The surface our binder covers is a patch of strands, rich in aromatic and aliphatic side chains, bordered by a long loop and a helical stretch. It belongs to a VRR-NUC domain-containing protein from Bacillota, and the sequence may represent just one domain. Every complex here is a model, and every binding outcome is a prediction drawn from those models.

Target: MSKIAQEKTFENKIKRYITDQGGWVIKYFANRMTKAGVPDLLACINGVFVAIEVKAQNGKASELQLYNVEQIRKAGGIAIVLYPDQFGEFKQMVDKINGCMRYTFDEQKAFDREVRT

Starting design, a 72-residue minibinder with three helices: DDDDDEEFRRQARQVLDAAERGRRQGDPRGVANFLRQFYRLLAPPAQSDDPEDRRYARRMQRFVLDLYRRLT

Co-folded model of the target and the binder:
């Protein structure tokens, strides 16, 4: 399965889970805006803005993508880079949000993988 | 250009539908927060060196601002 197809399959799984848990989500897919590193999925879960950069298991977040993730966190939103092997942790995050528990900056950063280039 | 306009309308429809869903669910704070954060997220591309990227992002920002004002 190609990296693009793997990402799409994982993306659909994420969207379905968000919807099943009472949230709503849009996909940001403006081709011109991919250069700006805007996260793929933008959601509202129990009133909380959640942005998700979806990656295939061996994908890498760009510096611009990580910059945007950090800017969202600084603005009080939740933002993560999410790989398929982290889906369990993602579900726990959604549970905390729906339980009105705060999801901290440090907990968000646990998802991040550094870009070396 | 026609592809950019179609993409814009599709994105704007998604944003509108999502905001209306949030209103129907009785979450005006969530809707306001989502639109504010989405507007802010568009700021870097609204300052892009590429004039086409700037135009698209600024058009989307205007749409989001209008929606925010009407729904909140």
């Amino acid at each position: 399965m190609s990296k693009i197809a793997q990402e799409k399959t994982f993306e659909n799984k994420i969207k379905r889970y968000i919807t099943d848990q009472g949230g709503w989500v849009i996909k940001y897919f403006a081709n011109r805006m991919t250069k700006a590193g805007v996260p793929d999925l933008l959601a509202c879960i129990n009133g909380v803005f959640v942005a998700i950069e979806v990656k295939a298991q061996n994908g890498k977040a760009s510096e611009l993508q990580l910059y945007n993730v950090e800017q969202i966190r600084k603005a009080g939103g939740i933002a993560i880079v999410l790989y398929p092997d982290q889906f369990g942790e993602f579900k726990q995050m959604v549970d905390k949000i729906n339980g009105c528990m705060r999801y901290t900056f440090d907990e968000q950063k646990a998802f991040d993988r550094e870009v070396r280039t | 250009d026609d592809d950019d306009d179609e993409e814009f309308r599709r994105q704007a429809r998604q944003v509108l539908d999502a905001a209306e869903r949030g209103r129907r669910q009785g979450d005006p704070r969530g809707v306001a927060n989502f639109l504010r954060q989405f507007y802010r997220l568009l700021a870097p591309p609204a300052q892009s060196d590429d004039p086409e990227d700037r135009r698209y992002a600024r058009r989307m920002q205007r749409f989001v601002l209008d929606l925010y004002r009407r729904l909140t």

Changes are always made in the binder, and each design is compared with its parent, the best design so far.

Binder R21, in helix 1, only grazes target W24. What does R21→K do?

Result: The design is predicted to bind better and becomes the parent. K21 keeps the positive charge and brushes target T19, G23 and W24. Such light contacts do not really explain the gain.

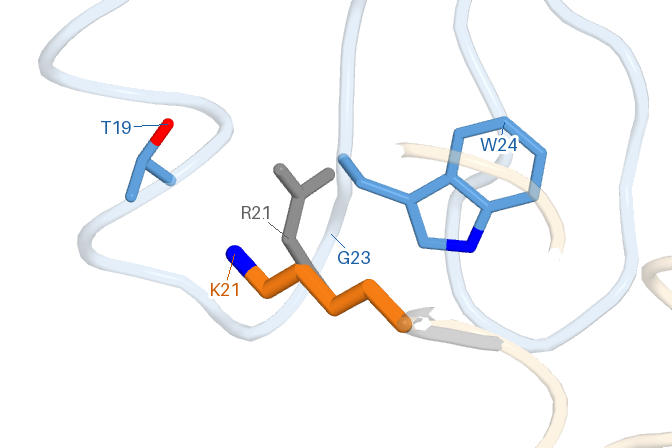
R21→K beside target T19, G23 and W24, with the old side chain gray, the new one orange and target residues blue. Throughout, dashed lines are the polar contacts of just the one model drawn; a bond that most other predictions lack is treated as absent in the text.

In helix 1, E7 lies against target A30 and hydrogen-bonds to the N31 backbone. In helix 3, D53 forms salt bridges with target R32 and K35. What follows from E7→R with D53→E?

Result: Predicted binding improves, and both changes carry forward. R7 hydrogen-bonds to the target's F29 backbone and rests on F29 and N31, while E53 hydrogen-bonds to target Y28 and touches T34. Binder Q11 and Q14 also gain contact with F29. A closer fit around that ring may outweigh the lost salt bridges, though neither change can be credited alone.

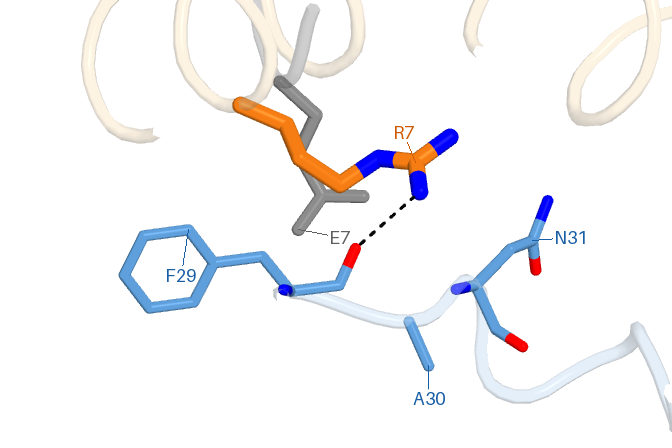
E7→R with target F29, A30 and N31.

R7 now holds the target's F29 loop. Q14 contacts target I26, F29 and the K27 backbone, Q37 in helix 2 contacts F49 and the A75 backbone, and Y56 in helix 3 leans on Y28. How do R7→D, Q14→F, Q37→E and Y56→F fare?

Result: The design is predicted to bind far worse, with no reliable placement on the target. Three backbone hydrogen bonds are at stake. Aspartate and phenylalanine cannot donate one from their side chains, and neither can charged glutamate, which may explain the loss.

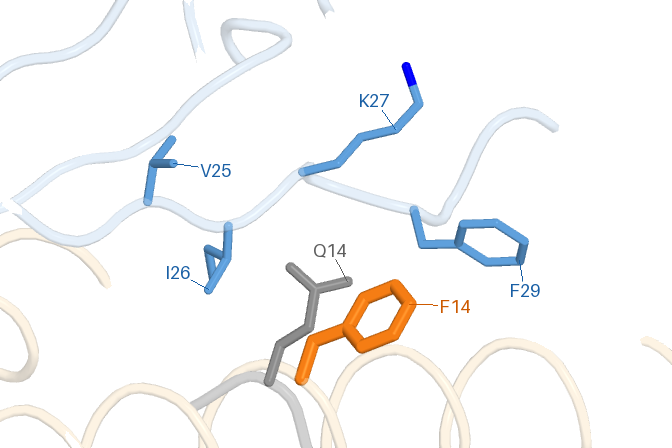
Q14→F with target V25, I26, K27 and F29.

Binder D4 and P44 have no lasting target contact, while Q14 and Y56 sit as before. What about D4→V, Q14→E, P44→R and Y56→F?

Result: This combination is predicted to bind better, so it is the new parent. E14 and F56 preserve their predecessors' contacts, V4 stays clear, and R44 skims target L64 and Y67. The hydrogen bond to target Y28 passes from E53 to R7. Replacing proline may help helix 2, but the contacts single out no cause.

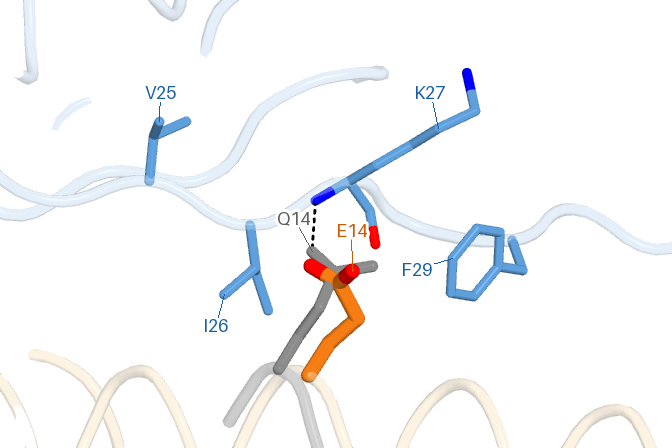
Q14→E with target V25, I26, K27 and F29.

R10 and E14 both rest on target F29, and E14 bonds to the K27 backbone. In the binder's loops, D27 grazes target C44, N46 and G47, and D50 hydrogen-bonds to T34. What do R10→H, E14→N, D27→P and D50→E bring?

Result: Predicted binding is much worse. H10 and N14 still touch F29 and P27 meets target N46, but the bonds to K27 and T34 vanish, as do R7's bonds to Y28 and F29. Asparagine may be too short to reach K27, and the few contacts gained elsewhere apparently cannot compensate.

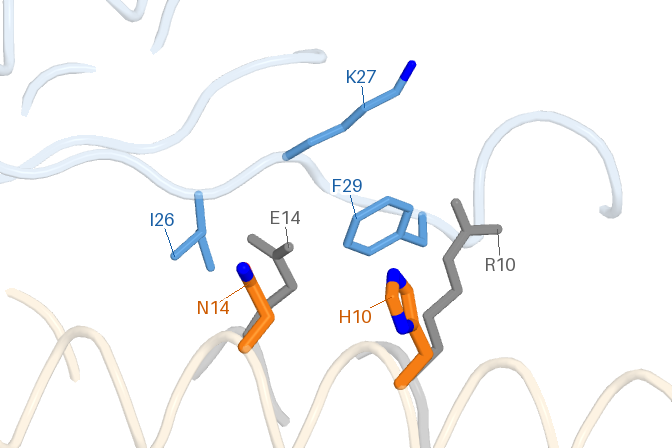
E14→N and R10→H with target I26, K27 and F29.

F34, in helix 2, nestles among target W24, I26, L42, A43 and F49. K21 rests on target W24, R40 on A75, and E14 on I26 and F29. Where do E14→R, K21→H, F34→Y and R40→Q lead?

Result: They lead to far worse predicted binding and an uncertain complex. Burying a tyrosine hydroxyl in that greasy pocket could be costly, though the other changes may contribute.

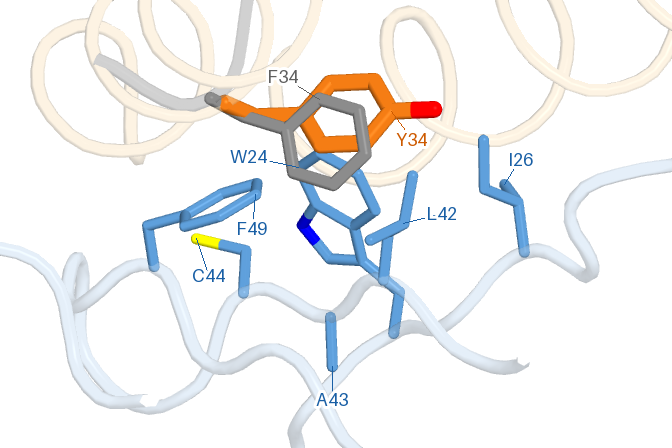
F34→Y on the parent's pose, with target W24, I26, L42, A43 and F49.

Further along helix 2, L41 fits against target V38, P39, L42 and I72. What happens if L41→A accompanies F34→Q in the neighboring pocket?

Result: The design is predicted to bind much worse, and no dependable pose emerges. One large hydrophobic side chain shrinks and another turns polar, probably stripping away much of the interface's nonpolar core.

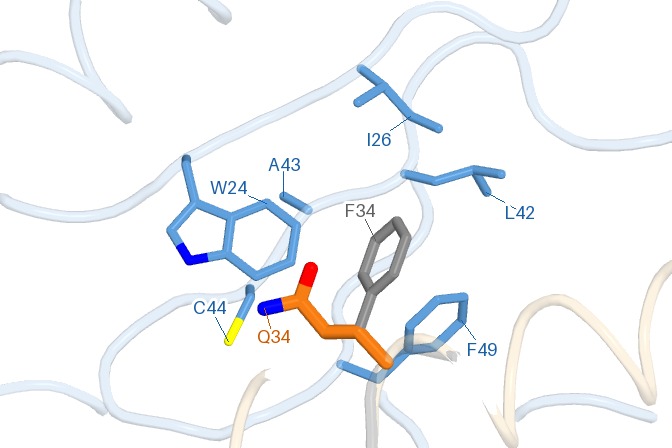
F34→Q on the parent's pose, with target W24, I26, L42, A43 and F49.

Q37 and R40 both meet target A75, E53 now hydrogen-bonds to N31, and E14 bonds to the K27 backbone. How does the binder take E14→Y, Q37→Y, R40→I and E53→Q?

Result: The prediction is far worse binding, without a settled position. Rigid tyrosine rings may be unable to reproduce the backbone bonds made from positions 14 and 37.

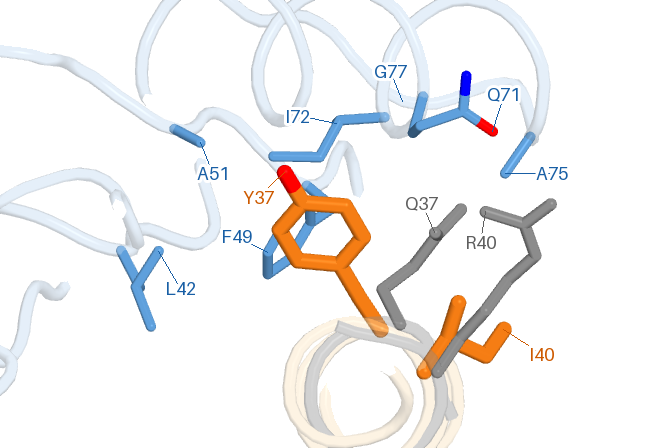
R40→I and Q37→Y on the parent's pose, with target F49, I72 and A75.

Binder D27 and G30, the latter in helix 2, lightly touch target C44 and G47. F34 fills its pocket and E14 lies across target I26. What comes of E14→R, D27→N, G30→S and F34→W?

Result: This design is predicted to bind far worse and cannot be placed with confidence. Tryptophan is hydrophobic but may overfill the pocket, and serine adds bulk close by. Arginine at 14 is another suspect.

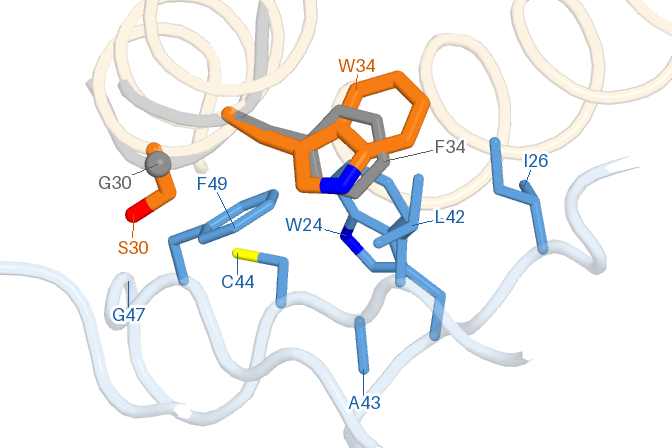
F34→W and G30→S on the parent's pose, with target W24, L42, C44, G47 and F49.

R7 spans target Y28 through N31, R10 touches F29, K21 touches W24, and E53 bonds to N31. What is the effect of R7→A, R10→A, K21→A and E53→L?

Result: Predicted binding falls sharply. A10 and A21 keep their target partners, but A7 loses steady contact, L53 merely skims target R32 and A36, and binder D50 loses its bond to T34. The missing hydrogen bonds along this loop are the likeliest cause.

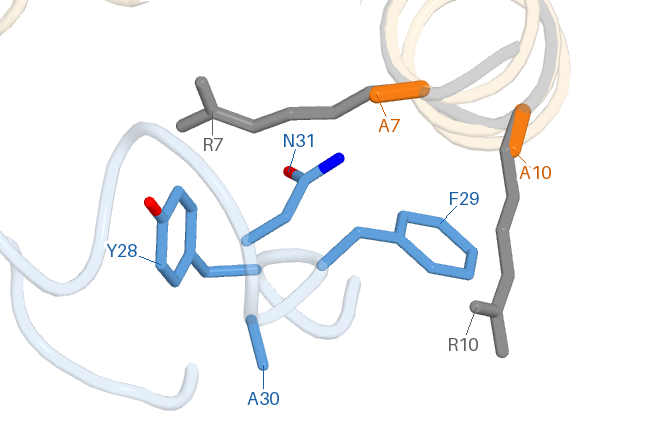
R7→A and R10→A with target Y28, F29, A30 and N31.

Q37 lies on target F49 and hydrogen-bonds to the A75 backbone. What does Q37→R do by itself?

Result: It is predicted to bind far worse, leaving no trustworthy pose. Here the loss belongs to a single change. Arginine can donate hydrogen bonds too, so the site probably needs glutamine's size and neutrality as well.

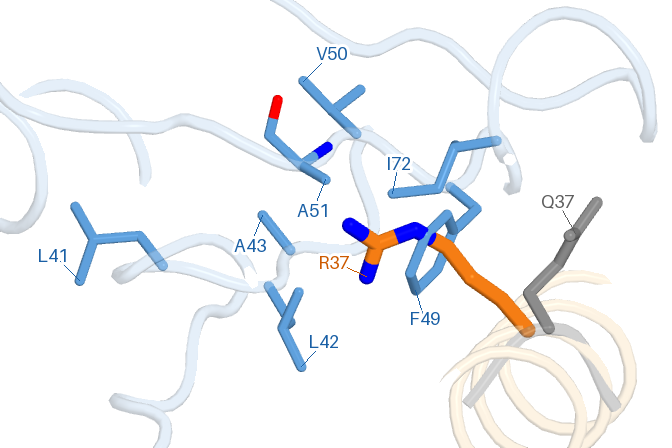
Q37→R on the parent's pose, with target L42, F49 and I72.

Binder R55, in helix 3, makes no regular contact with the target. What if R55→E joins Q37→R at the F49 site?

Result: Again the design is predicted to bind much worse than the parent, with its placement unresolved. Offsetting the added positive charge elsewhere brings no rescue, which suggests a local misfit at 37.

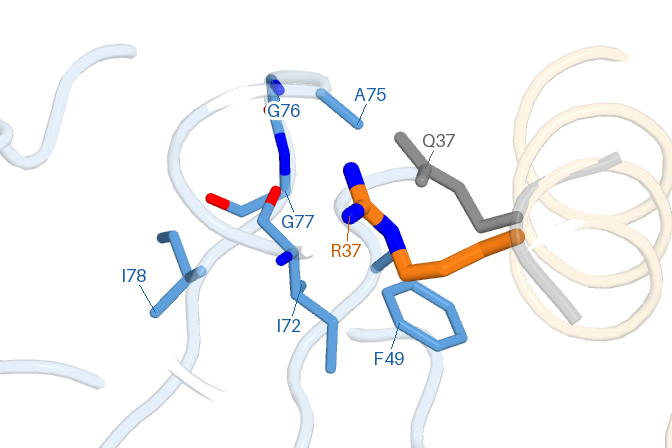
Q37→R on the parent's pose, with target F49, I72, A75 and G77.

And what if Q37→R is paired with R10→A, at the position resting on target F29?

Result: Predicted binding is far worse, and the complex stays uncertain. Since Q37→R does this alone, we learn little about position 10.

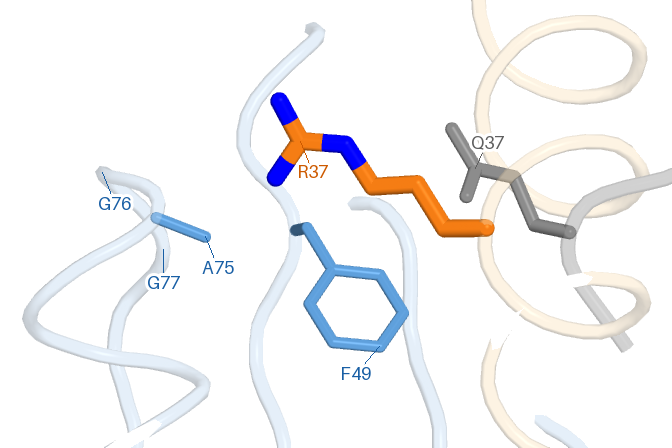
Q37→R with target F49, A75, G76 and G77.

A18 in helix 1 sits against target W24, and F38 in helix 2 against Y28 and L42. R40 meets target A75, and F56 meets Y28. How do A18→R, F38→L, R40→M and F56→W work out?

Result: The design is predicted to bind far worse, with no convincing arrangement. Arginine may crowd W24, and both rings flanking Y28 are altered, so the blame cannot be assigned.

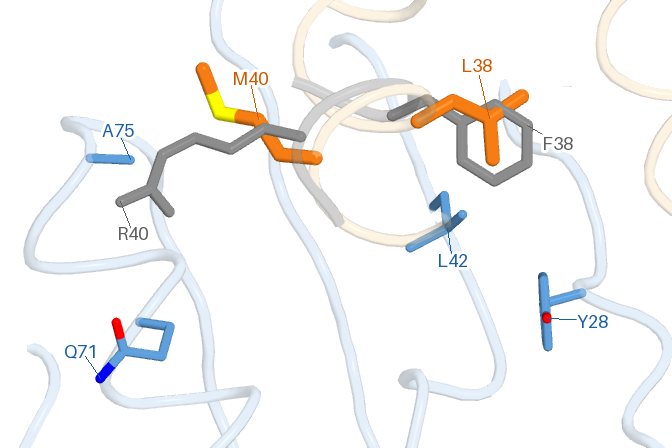
R40→M and F38→L on the parent's pose, with target Y28, L42, Q71 and A75.

D3, at the start of helix 1, has no stable target contact, and E52 in helix 3 just brushes target N31. What do D3→E and E52→D do?

Result: Predicted binding is about the same, and the parent stays. E3 remains clear of the target and D52 still brushes N31, as one might expect of charge-preserving swaps at the margin.

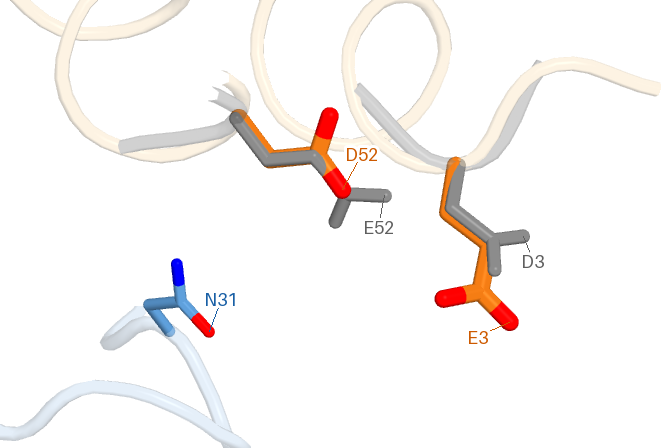
E52→D and D3→E with target N31.

Q37, F38 and L41 together cover target F49, Y28, L42 and I72, while E53 bonds to N31. What is the outcome of Q37→M, F38→L, L41→K and E53→R?

Result: Much worse binding is predicted, and the binder finds no clear position. Methionine cannot make the bond to A75, and lysine would bring a charge into a hydrophobic patch. Either could be enough.

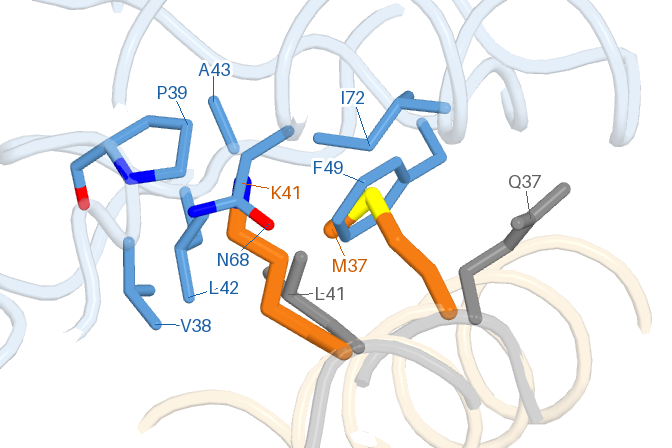
L41→K and Q37→M on the parent's pose, with target V38, P39, L42, F49 and I72.

F38 and F56 flank target Y28, L41 contacts V38 and I72, and E53 reaches N31. What about F38→L, L41→F, E53→N and F56→S?

Result: This one is predicted to bind far worse, without a credible pose. Trading leucine and phenylalanine keeps helix 2 hydrophobic but reshapes it, and Y28 loses both aromatic partners. Shape probably matters along with greasiness.

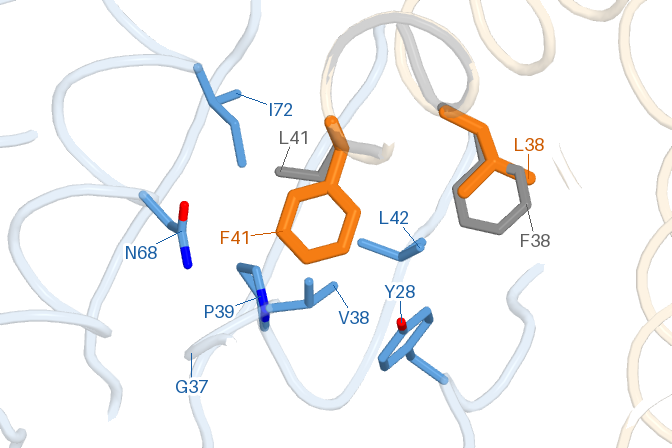
L41→F and F38→L on the parent's pose, with target Y28, V38, P39, L42 and I72.

Q11, in helix 1, hydrogen-bonds to the target backbone at K27 and F29. E14 also bonds to K27, D50 bonds to T34, and F34 occupies its pocket. How do Q11→K, E14→Q, F34→L and D50→N compare?

Result: The design is predicted to bind much worse, and its pose is unreliable. Glutamine served at 14 in earlier parents, so suspicion falls more on lysine, which lacks Q11's donor and acceptor pair, or on leucine underfilling the pocket.

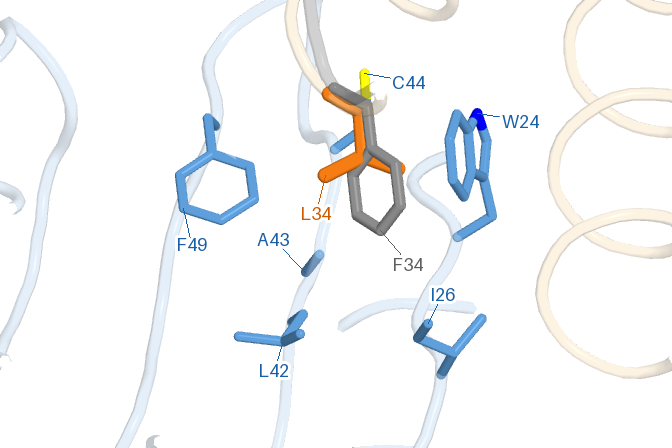
F34→L on the parent's pose, with target W24, I26, L42, A43 and F49.

The best design overall carries D4→V, E7→R, Q14→E, R21→K, P44→R, D53→E and Y56→F. It is predicted to bind far better than the start, and its modeled interface is confident.

Final design: DDDVDERFRRQAREVLDAAEKGRRQGDPRGVANFLRQFYRLLARPAQSDDPEERRFARRMQRFVLDLYRRLT

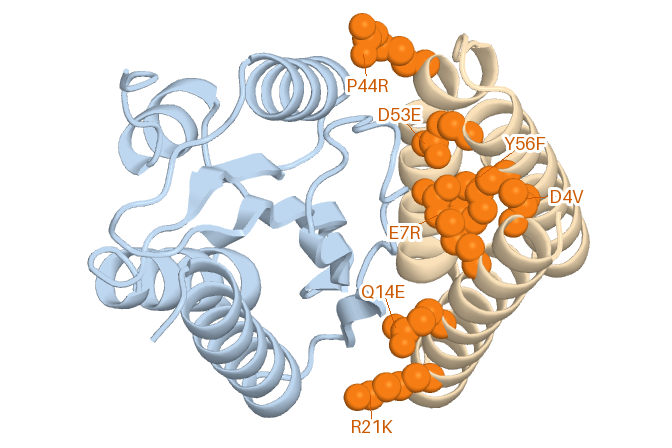
The final complex, with the target pale blue, the binder pale orange and side chains that differ from the start as orange spheres.

So what does this target want? The predictions favor a closely fitted hydrophobic face on helix 2: phenylalanine at 34 in the target's W24, I26 and F49 pocket, phenylalanine at 38 against Y28 and L42, and leucine at 41 against V38 and I72. Beside them belongs glutamine at 37, bonding to the target's A75 backbone.

Along the target's stretch from K27 to T34, they favor hydrogen bonds from arginine at 7, glutamine at 11, glutamate or glutamine at 14, aspartate at 50 and glutamate at 53. An aromatic ring at 56 suits target Y28, and lysine is preferred to arginine at 21.

The clearest thing to avoid is arginine at 37. The predictions also discourage resizing the hydrophobic anchors, making them polar, or shortening the side chains at 7 and 14, although that evidence comes from changes made in groups. Marginal positions such as 3 and 52 appear to tolerate conservative swaps.